# Substitutions in a minibinder against Rickettsia bellii phosphoribosylaminoimidazole-succinocarboxamide synthase

The surface this binder covers on phosphoribosylaminoimidazole-succinocarboxamide synthase from Rickettsia bellii is a mix of strands, loops and part of a helix. Exposed leucine, isoleucine and phenylalanine side chains sit among glutamates, making the site both greasy and acidic. The structures here are modeled, and every verdict on binding is a prediction drawn from them, with nothing measured.

Target sequence: MKKKLYEGSSKTLYSSEEEFLLVMAFSDKATLENGEIIDVSGKGVLNNNISSFVMNKLEMIGIENHFIEKLNMREQLIQYVEMFPLQVVVSSVACGRFVKEFGMDEGFVFDKPIIDFKVKSREFKYPIVNEHQILNFGWLTKDEINTVKKQALRIYDFLSGLFIGIGIRLVECNLEFGRVFTGEESLVMLTDEISPDTCKLWHINSNERLGFELLEKDPAKAYESYKLIADRLKEK

Starting 65-residue binder: MRTRKLLKLSVSLIRMYGLEDEFPEVFDLYDAYEDDDDDDDDDEVWAGVMRRFRQVRRAIRRVEQ

Structure prediction before any mutation:
């Protein structure tokens, strides 16, 4: 019998019959910047498909992740991971806070992607933390921080190439990680999802926004972009 | 992928709980599938690996008592 363990804004985690295995269910809900929750019919199915595809490809290039198999249109089997309380944000193009806080021109391409760590807390509005704070708060070890950084950059590079191949520029992605213990050592593992809900994606030629950046202004067009991405990834 | 992933998880749990002597065949299976992904989607293979995973889980329960 499945028991709800955690309900997030767009996903719910359930226990499975097997200890150490969980079911992650994708909903159609989206949370806008103002906190309003909307329902975008079919979004969860598309995100499940996209994330399942991407996680498999990442595993093939050696990125350990929690995904095991897609169970149905909205659910996937994942392994249990002790989650780090962080979002790992990788950015390659200036937008948002880089424009507002640093006065950069929107669209400026960074020489190398920038990694930011944010505390995963809606209550405290996802504050930025540095590596010194993470280490001294005892959230990750030094080796775990270094592994996360290395893997985040490898993931970003792979995703950038994948999306360019379907005519899309990856501008930013939000990653989540955790740990699994193997005796006296720990293994860093990619968790959550990779989809148009977690990445800033722009059309390569026009820089027209795709994915979640469209949700507030035009949910129907946002859905169409999720479907476009899913369809193009299937053709590869 | 699912088969190799479940075998890898099984190996991790075996190591975590010091059960290597009870499950040497799981390591042999994992080594065999690490370099070959042809049979990952075979339902019979998956069911067999799931049965071995359940055996590991039961052994963990014994150790925790």
């Amino acid at each position: 019998m499945k028991k709800k363990l955690y309900e997030g804004s767009s996903k719910t985690l359930y226990s499975s019959e097997e200890e150490f295995l969980l079911v992650m269910a994708f909903s159609d809900k989206a949370t806008l910047e103002n906190g309003e929750i909307i329902d975008v019919s079919g979004k969860g199915v598309l995100n499940n498909n996209i994330s399942s595809f991407v996680m498999n490809k990442l595993e093939m290039i050696g990125i350990e992740n929690h995904f095991i198999e897609k169970l149905n249109m909205r659910e996937q089997l994942i392994q249990y991971v002790e989650m780090f309380p962080l979002q790992v944000v990788v950015s390659s193009v200036a937008c948002g806070r880089f424009v507002k806080e640093f006065g950069m021109d929107e669209g400026f391409v960074f020489d190398k992607p920038i990694i930011d760590f944010k505390v995963k807390s809606r209550e405290f509005k996802y504050p930025i933390v540095n590596e010194h704070q993470i280490l001294n708060f005892g959230w990750l070890t030094k080796d775990e921080i270094n592994t996360v950084k290395k893997q985040a950059l490898r993931i970003y590079d792979f995703l950038s190439g994948l999306f360019i191949g379907i005519g899309i520029r990856l501008v930013e992605c939000n990653l989540e990680f955790g740990r699994v213990f193997t005796g006296e050592e720990s293994l860093v593992m990619l968790t959550d999802e990779i989809s148009p809900d977690t990445c800033k994606l722009w059309h390569i030629n026009s820089n027209e926004r795709l994915g979640f950046e469209l949700l507030e202004k035009d949910p129907a067009k946002a859905y169409e972009s999720y479907k476009l991405i899913a369809d193009r990834l299937k053709e590869k | 992928m699912r088969t190799r992933k479940l075998l890898k998880l099984s190996v991790s749990l075996i190591r975590m709980y010091g059960l290597e002597d009870e499950f040497p065949e799981v390591f042999d299976l994992y080594d065999a599938y690490e370099d070959d992904d042809d049979d990952d989607d075979d339902d019979e293979v998956w069911a067999g690996v799931m049965r071995r995973f359940r055996q590991v889980r039961r052994a963990i329960r014994r150790v925790e008592q």

The binder engages through helices 1 and 3. Helix 1 reaches from target Glu59 and Glu69 across Leu21 to Phe181, while helix 3 covers target Ile68 and the loop from Glu17 to Phe20. Each candidate is built on the template, meaning the best design so far, and compared with it.

## Candidate 1: L6I, M16Q and D21E

In binder helix 1, Leu6 rests on target Leu21 and Met16 on target Phe181; binder loop residue Asp21 has no stable partner. With these substitutions, predicted binding suffers, so the template stays.

Binder Ile6 adds target Ile68 and Gln16 keeps target Phe181, but helix 3 loses packing against target Phe20 and Leu21. That loss may be the cost, though no single substitution can be blamed.

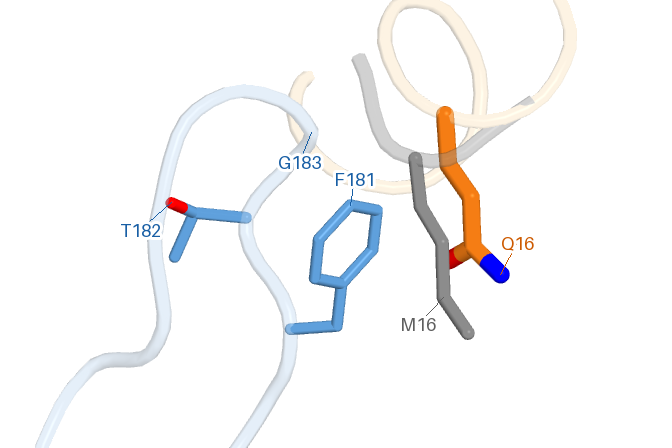
M16Q beside target Phe181, Thr182 and Gly183, with the old side chain gray, the new one orange and target residues blue. Throughout, dashed lines are the polar contacts of just the one model drawn; the description keeps to bonds found in a majority of the models.

## Candidate 2: D38S

Asp38 lies in a binder loop without lasting target contact. For predicted binding, D38S is neutral, and it is not kept.

Ser38 finds no partner either, which probably explains the indifference despite some contact shifts elsewhere.

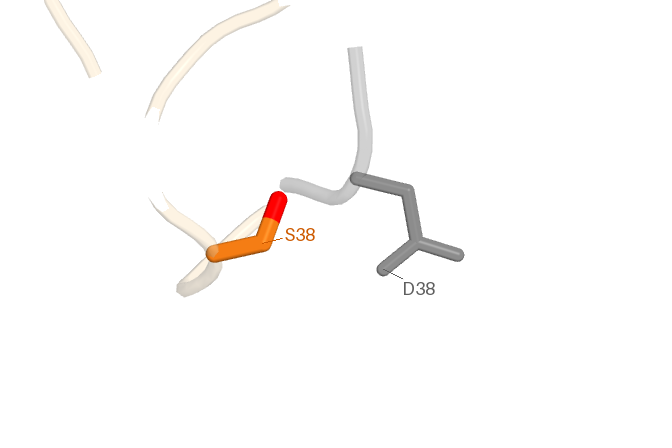
D38S, with the old binder overlaid on the new pose and no target residue near enough to draw.

## Candidate 3: R52T and R57E

In binder helix 3, Arg52 has no regular partner. Arg57 lies against target Glu18 and Glu19, salt-bridges the former and hydrogen-bonds to the target's Glu17 backbone. Following these substitutions, predicted binding is greatly enhanced, and this becomes the template.

Binder Glu57 hydrogen-bonds to the backbone of target Glu19 and Phe20, and binder Met50 gains target Leu21. Thr52 stays uninvolved, making position 57 the likelier cause. A carboxylate can accept hydrogen bonds from backbone amides even in an acidic loop, and shedding the long arginine may also improve the fit.

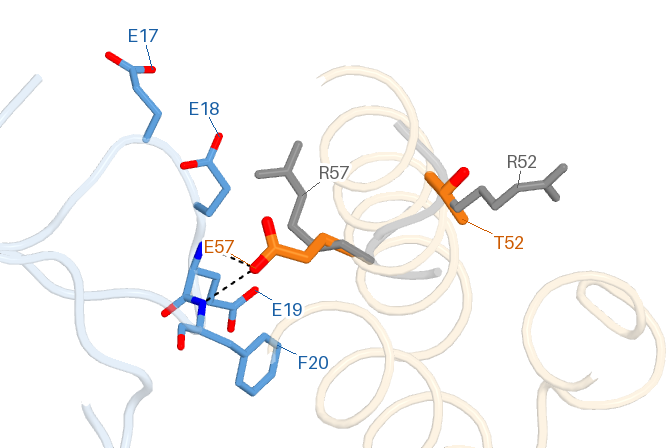
R57E and R52T, with target Glu17, Glu18, Glu19 and Phe20.

## Candidate 4: F53V and R61N

On binder helix 3, Phe53 presses against target Glu18 and Leu21, while Arg61 only grazes target Glu19. Against this target, the pair is predicted to be strongly unfavorable and is dropped.

Val53 hardly reaches target Glu18 and loses Leu21; Asn61 remains marginal. A small, branched valine probably cannot fill the space the ring leaves.

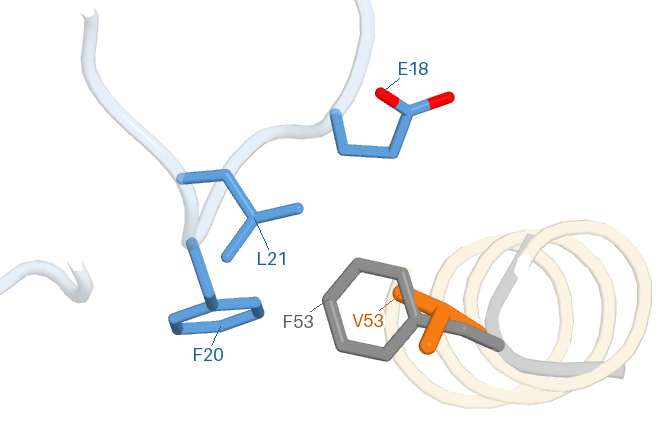
F53V with target Glu18, Phe20 and Leu21.

## Candidate 5: F53Y

Here the binder's Phe53 ring, seated on target Glu18 and Leu21, gains a hydroxyl. The binding outlook is likely neutral, by prediction, and phenylalanine stays.

Tyr53 trades target Leu21 for packing and a backbone hydrogen bond at Phe20. Aromatic bulk is preserved, and the new bond may merely offset lost packing.

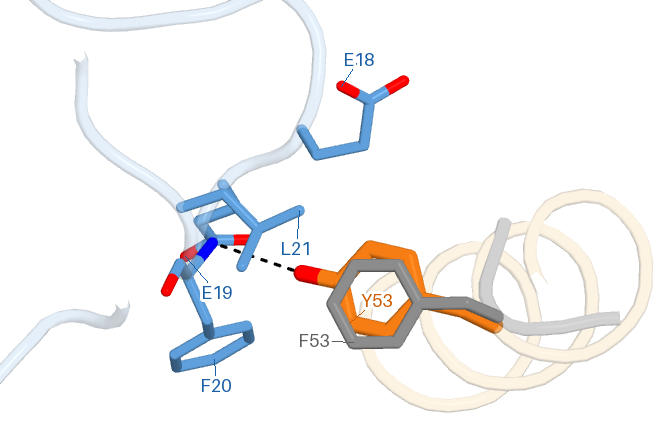
F53Y with target Glu18, Glu19, Phe20 and Leu21.

## Candidate 6: W46Y, M50R and E57R

Along binder helix 3, Trp46 covers target Ile68 and Leu77, Met50 touches target Glu18 and Leu21, and Glu57 holds the target loop's backbone. Modeled binding suffers badly with this trio, which is discarded.

Tyr46 hydrogen-bonds to target Glu69, Arg50 salt-bridges target Glu18 and Glu69, and Arg57 returns to the target's Glu17 backbone. These polar contacts apparently cannot replace the lost hydrophobic packing and loop fit, however attractive the charges look.

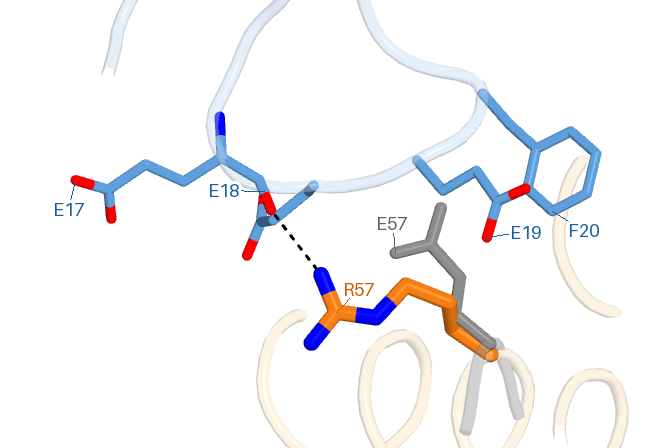
E57R with target Glu17, Glu18, Glu19 and Phe20.

## Candidate 7: M16Q

Binder Met16, which leans on target Phe181, now changes alone. For predicted binding, M16Q is slightly beneficial, and it joins the template.

Gln16 keeps that contact, while binder Tyr17 and Ile60 settle onto target Phe20. A polar side chain of similar length may suit this edge of the site. Candidate 1's setback therefore probably involves its other substitutions.

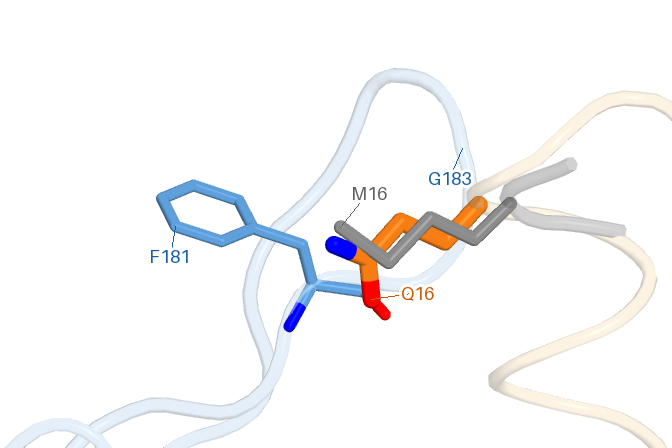
M16Q with target Phe181 and Gly183.

## Candidate 8: D28E and R51E

Neither Asp28 in binder helix 2 nor Arg51 in helix 3 consistently touches the target. After both substitutions, computed binding is essentially unaltered, and neither is retained.

Both glutamates stay out of the interface, probably why an acidic target tolerates the extra negative charge.

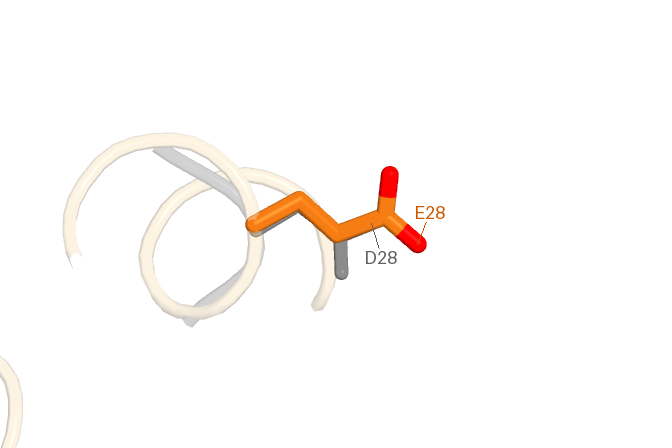
D28E, with no target residue close enough to show.

## Candidate 9: L6I, D42P and R51E

Binder Leu6 contacts target Leu21, whereas the binder's loop Asp42 and helical Arg51 lack steady partners. The prediction against the target is no real effect, so the template stands.

Ile6 again adds target Ile68, but binder Arg2 and Trp46 lose their packing on it. This looks like an exchange of contacts without net gain.

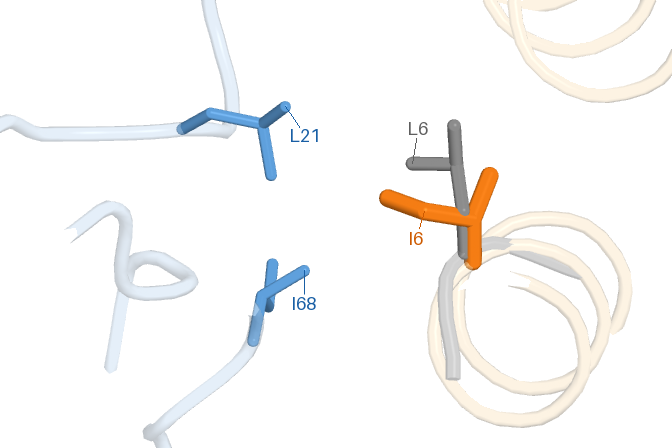
L6I with target Leu21 and Ile68.

## Candidate 10: K8N and W46L

Lys8 in binder helix 1 salt-bridges target Glu64, and binder Trp46 spans target Ile68 and Leu77. The computed binding outlook is strongly negative, and the pair is rejected.

The binder cannot be placed reliably, so its new contacts are unknown. Removing a charge pair while shrinking a large hydrophobic group plausibly loosens both helices, but the effects cannot be separated.

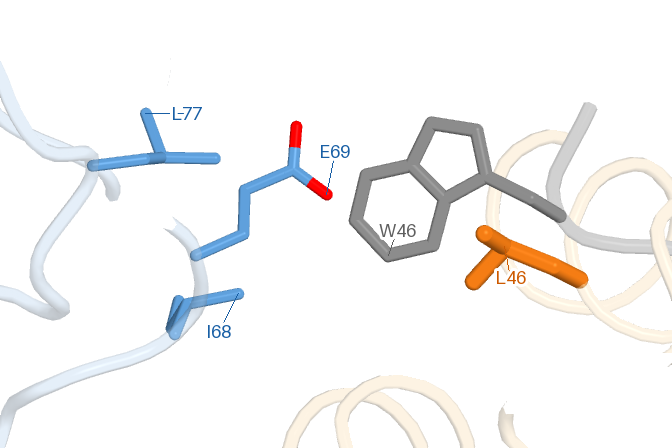
W46L with target Ile68, Glu69 and Leu77.

## Candidate 11: I60L

Ile60, late in binder helix 3, sits against target Phe20. With I60L, predicted binding suffers slightly, and isoleucine stays.

Leu60 reaches the same ring, while binder Tyr17 loses it and binder Trp46 loses target Ile68. Different branching may subtly alter how the helix sits.

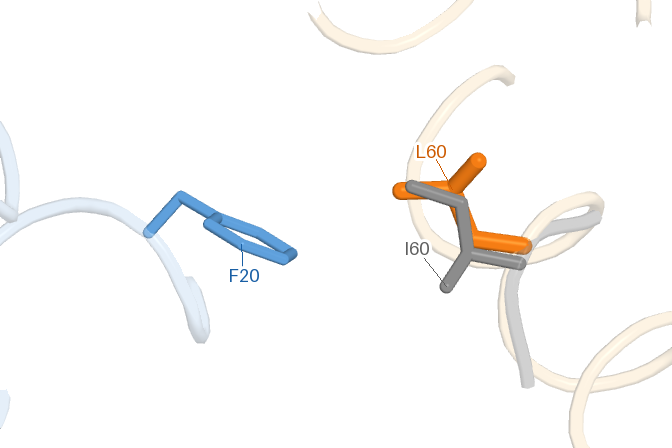
I60L with target Phe20.

## Candidate 12: R2W

At the start of binder helix 1, Arg2 lies along target Ile68 and salt-bridges Glu69. For binding to the target, R2W is predicted to be highly detrimental and is not adopted.

No trustworthy bound arrangement emerges. Arginine offers a flexible stem for packing and a charged tip, a combination that a rigid, neutral indole probably cannot replace.

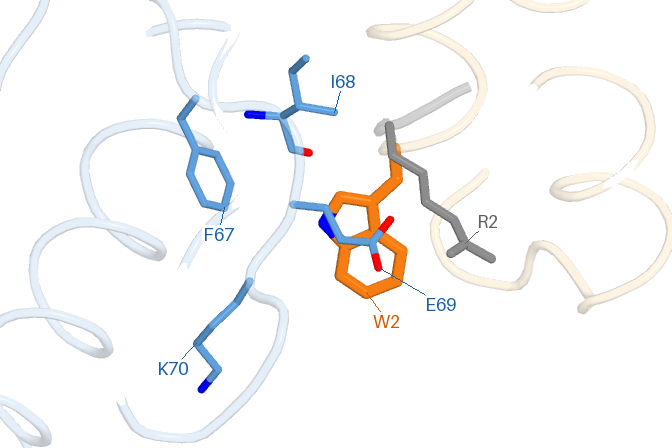
R2W with target Phe67, Ile68, Glu69 and Lys70.

## Candidate 13: Q16F and R61E

Binder Gln16 touches target Phe181, and binder Arg61 brushes target Glu19. Following the pair, modeled binding is about unchanged, and the template remains.

Phe16 meets the same target ring, while Glu61 puts negative charge near target Glu19. Either both matter little or their effects cancel.

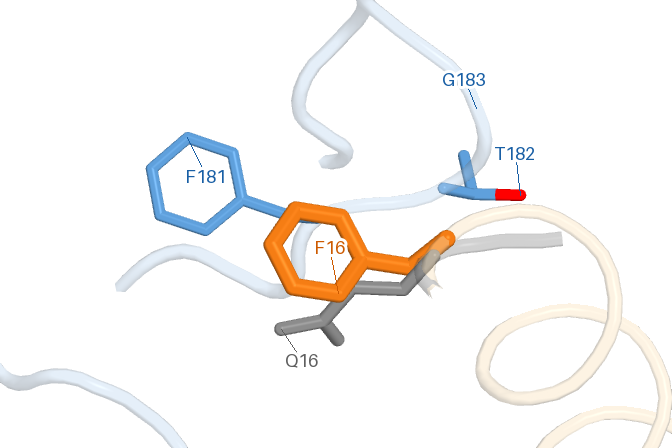
Q16F with target Phe181, Thr182 and Gly183.

## Candidate 14: R61E

Binder Arg61, at the fringe of target Glu19, now changes by itself. Against the target, R61E has no appreciable predicted effect and is left out.

Glu61 again sits near a like charge, perhaps screened by solvent. By comparison, the aromatic ring in candidate 13 seems to add little.

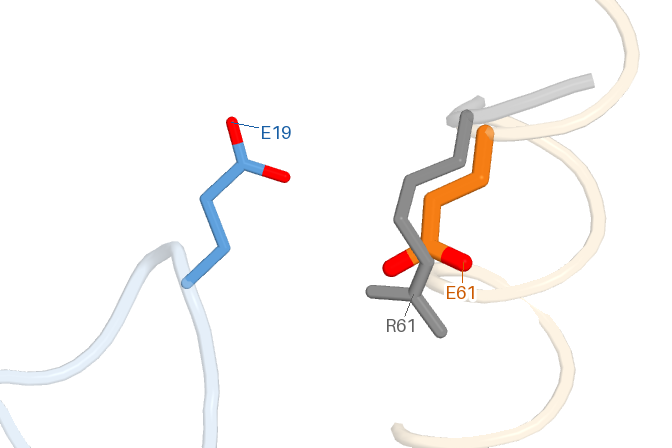
R61E with target Glu19.

## Candidate 15: S12N, D31E and E57A

Ser12 in binder helix 1 skims target Phe181 and Thr182, Asp31 in helix 2 has no stable partner, and binder Glu57 bonds to the backbone of target Glu19 and Phe20. The predicted binding outlook is neutral, so nothing carries forward.

Asn12 rests on target Thr182, and Ala57 keeps only packing against target Phe20. Losing the hydrogen bonds so cheaply suggests that removing arginine explains much of candidate 3, although Asn12 could be masking a loss.

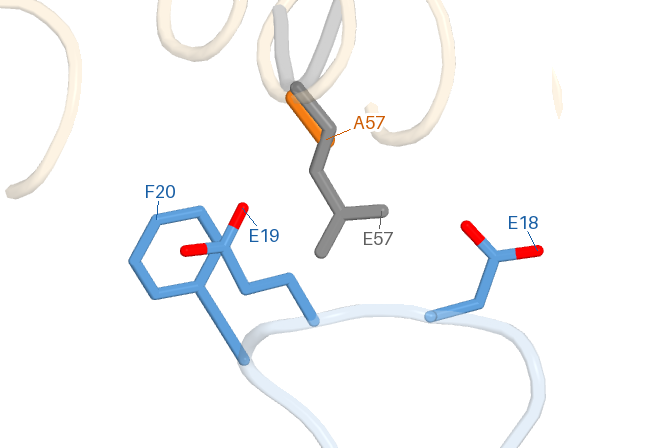
E57A with target Glu18, Glu19 and Phe20.

## Candidate 16: E25D, F53Y and E57T

Glu25 in binder helix 2 is outside the interface; binder Phe53 and Glu57 together cover target Glu18 through Leu21. Predicted binding suffers with this set, which is dropped.

Tyr53 hydrogen-bonds to the target's Phe20 backbone, while Thr57 only packs against that residue. Since tyrosine alone and alanine in candidate 15 are tolerated, threonine's branching, often awkward in helices, or the combination may be responsible.

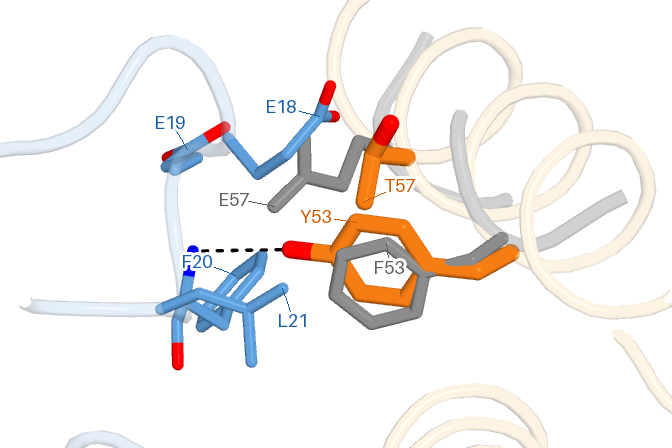
F53Y and E57T with target Glu18, Glu19, Phe20 and Leu21.

## Candidate 17: S12N, D39T and E64R

Binder Ser12 scarcely reaches target Phe181 and Thr182, and binder loop residue Asp39 has no lasting contact. The binder's Glu64, at the end of helix 3, sits near the similarly charged target Glu19. For predicted binding, the set is beneficial, and it becomes the template.

Arg64 salt-bridges target Glu19, Asn12 meets target Thr182, and Thr39 remains free. Turning repulsion into attraction is the most plausible explanation, though E64R is never tested alone.

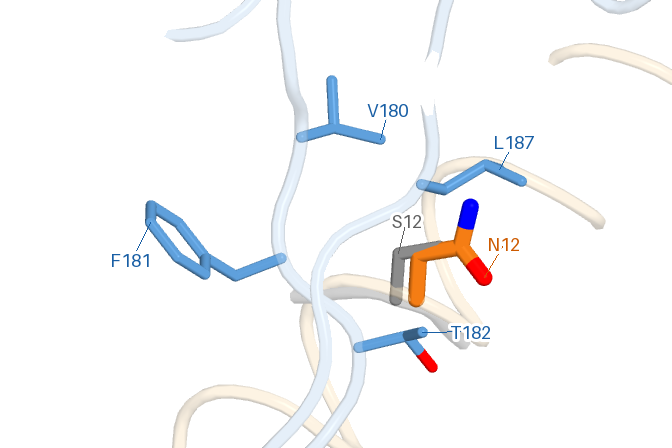
S12N with target Val180, Phe181, Thr182 and Leu187.

## Candidate 18: R15L, F53V and R54K

Arg15 in binder helix 1 rests on target Thr182. Binder Phe53 covers target Glu18 and Leu21, and binder Arg54 salt-bridges that glutamate. Following these substitutions, computed binding is reduced, and the template holds.

Lys54 preserves the salt bridge, but Leu15 and Val53 make only glancing contact. As in candidate 4, the missing ring is a likely contributor.

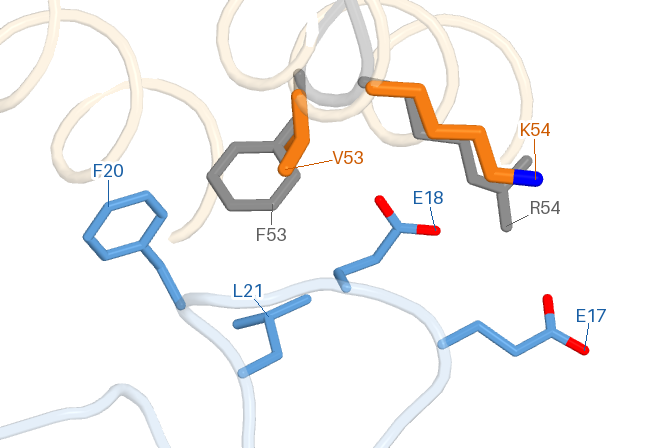
R54K and F53V with target Glu17, Glu18, Phe20 and Leu21.

## Candidate 19: L13F

Leu13 in binder helix 1 nestles against target Phe20. Against this target, L13F is predicted to be unfavorable, so leucine stays.

Phe13 touches the same residue, and the contacts do not explain the decline. The larger ring may simply fit less comfortably.

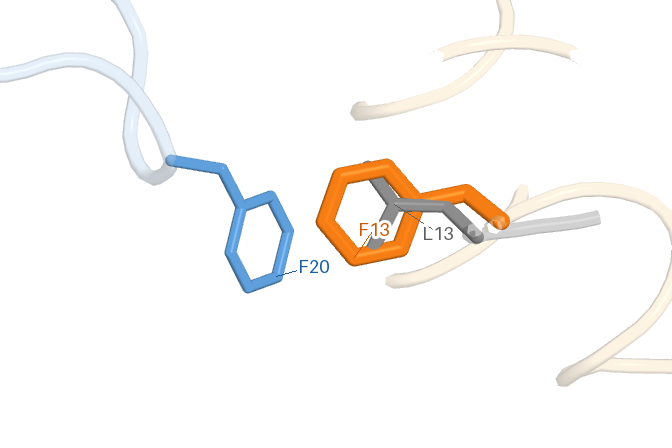
L13F with target Phe20.

## The resulting design and what the target favors

Candidate 17 is the best design overall, with predicted binding far better than the start. It carries S12N, M16Q, D39T, R52T, R57E and E64R.

Final sequence: MRTRKLLKLSVNLIRQYGLEDEFPEVFDLYDAYEDDDDTDDDDEVWAGVMRTFRQVERAIRRVRQ

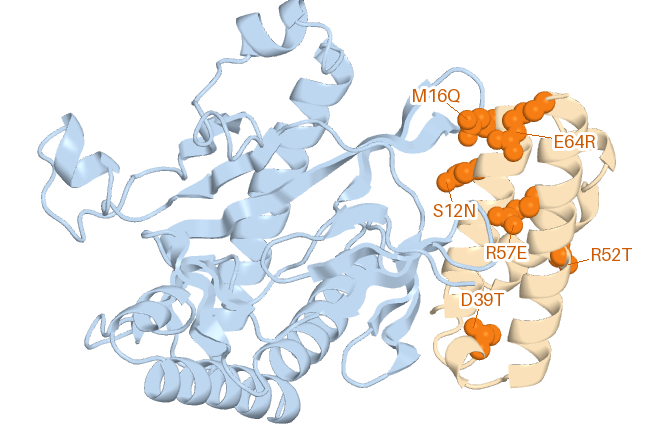
The final complex, with the target pale blue, the binder pale orange and side chains that differ from the start as orange spheres.

The predictions favor a hydrophobic center on the binder: Trp46 over target Ile68 and Leu77, Met50 and an aromatic residue at 53 beside target Glu18 and Leu21, and Leu13 and Ile60 against target Phe20. Around it, binder Arg2, Lys5, Lys8, Arg54 and Arg64 pair with target Glu69, Glu59, Glu64, Glu18 and Glu19, respectively. Binder Asn12, Arg15 and Gln16 cover the target's Phe181 and Thr182 edge. Several of these preferences rest on grouped substitutions, and Lys5 is never varied.

At binder position 57, the predictions favor glutamate facing the target loop's backbone, with alanine tolerated in one combination. They argue against arginine there, valine at 53, bulky aromatics at 2 or 13, and trading central packing for polar contacts. Positive charge appears to help where it reaches a target glutamate without disturbing that packing, while charge at binder positions 51 and 61 makes little predicted difference.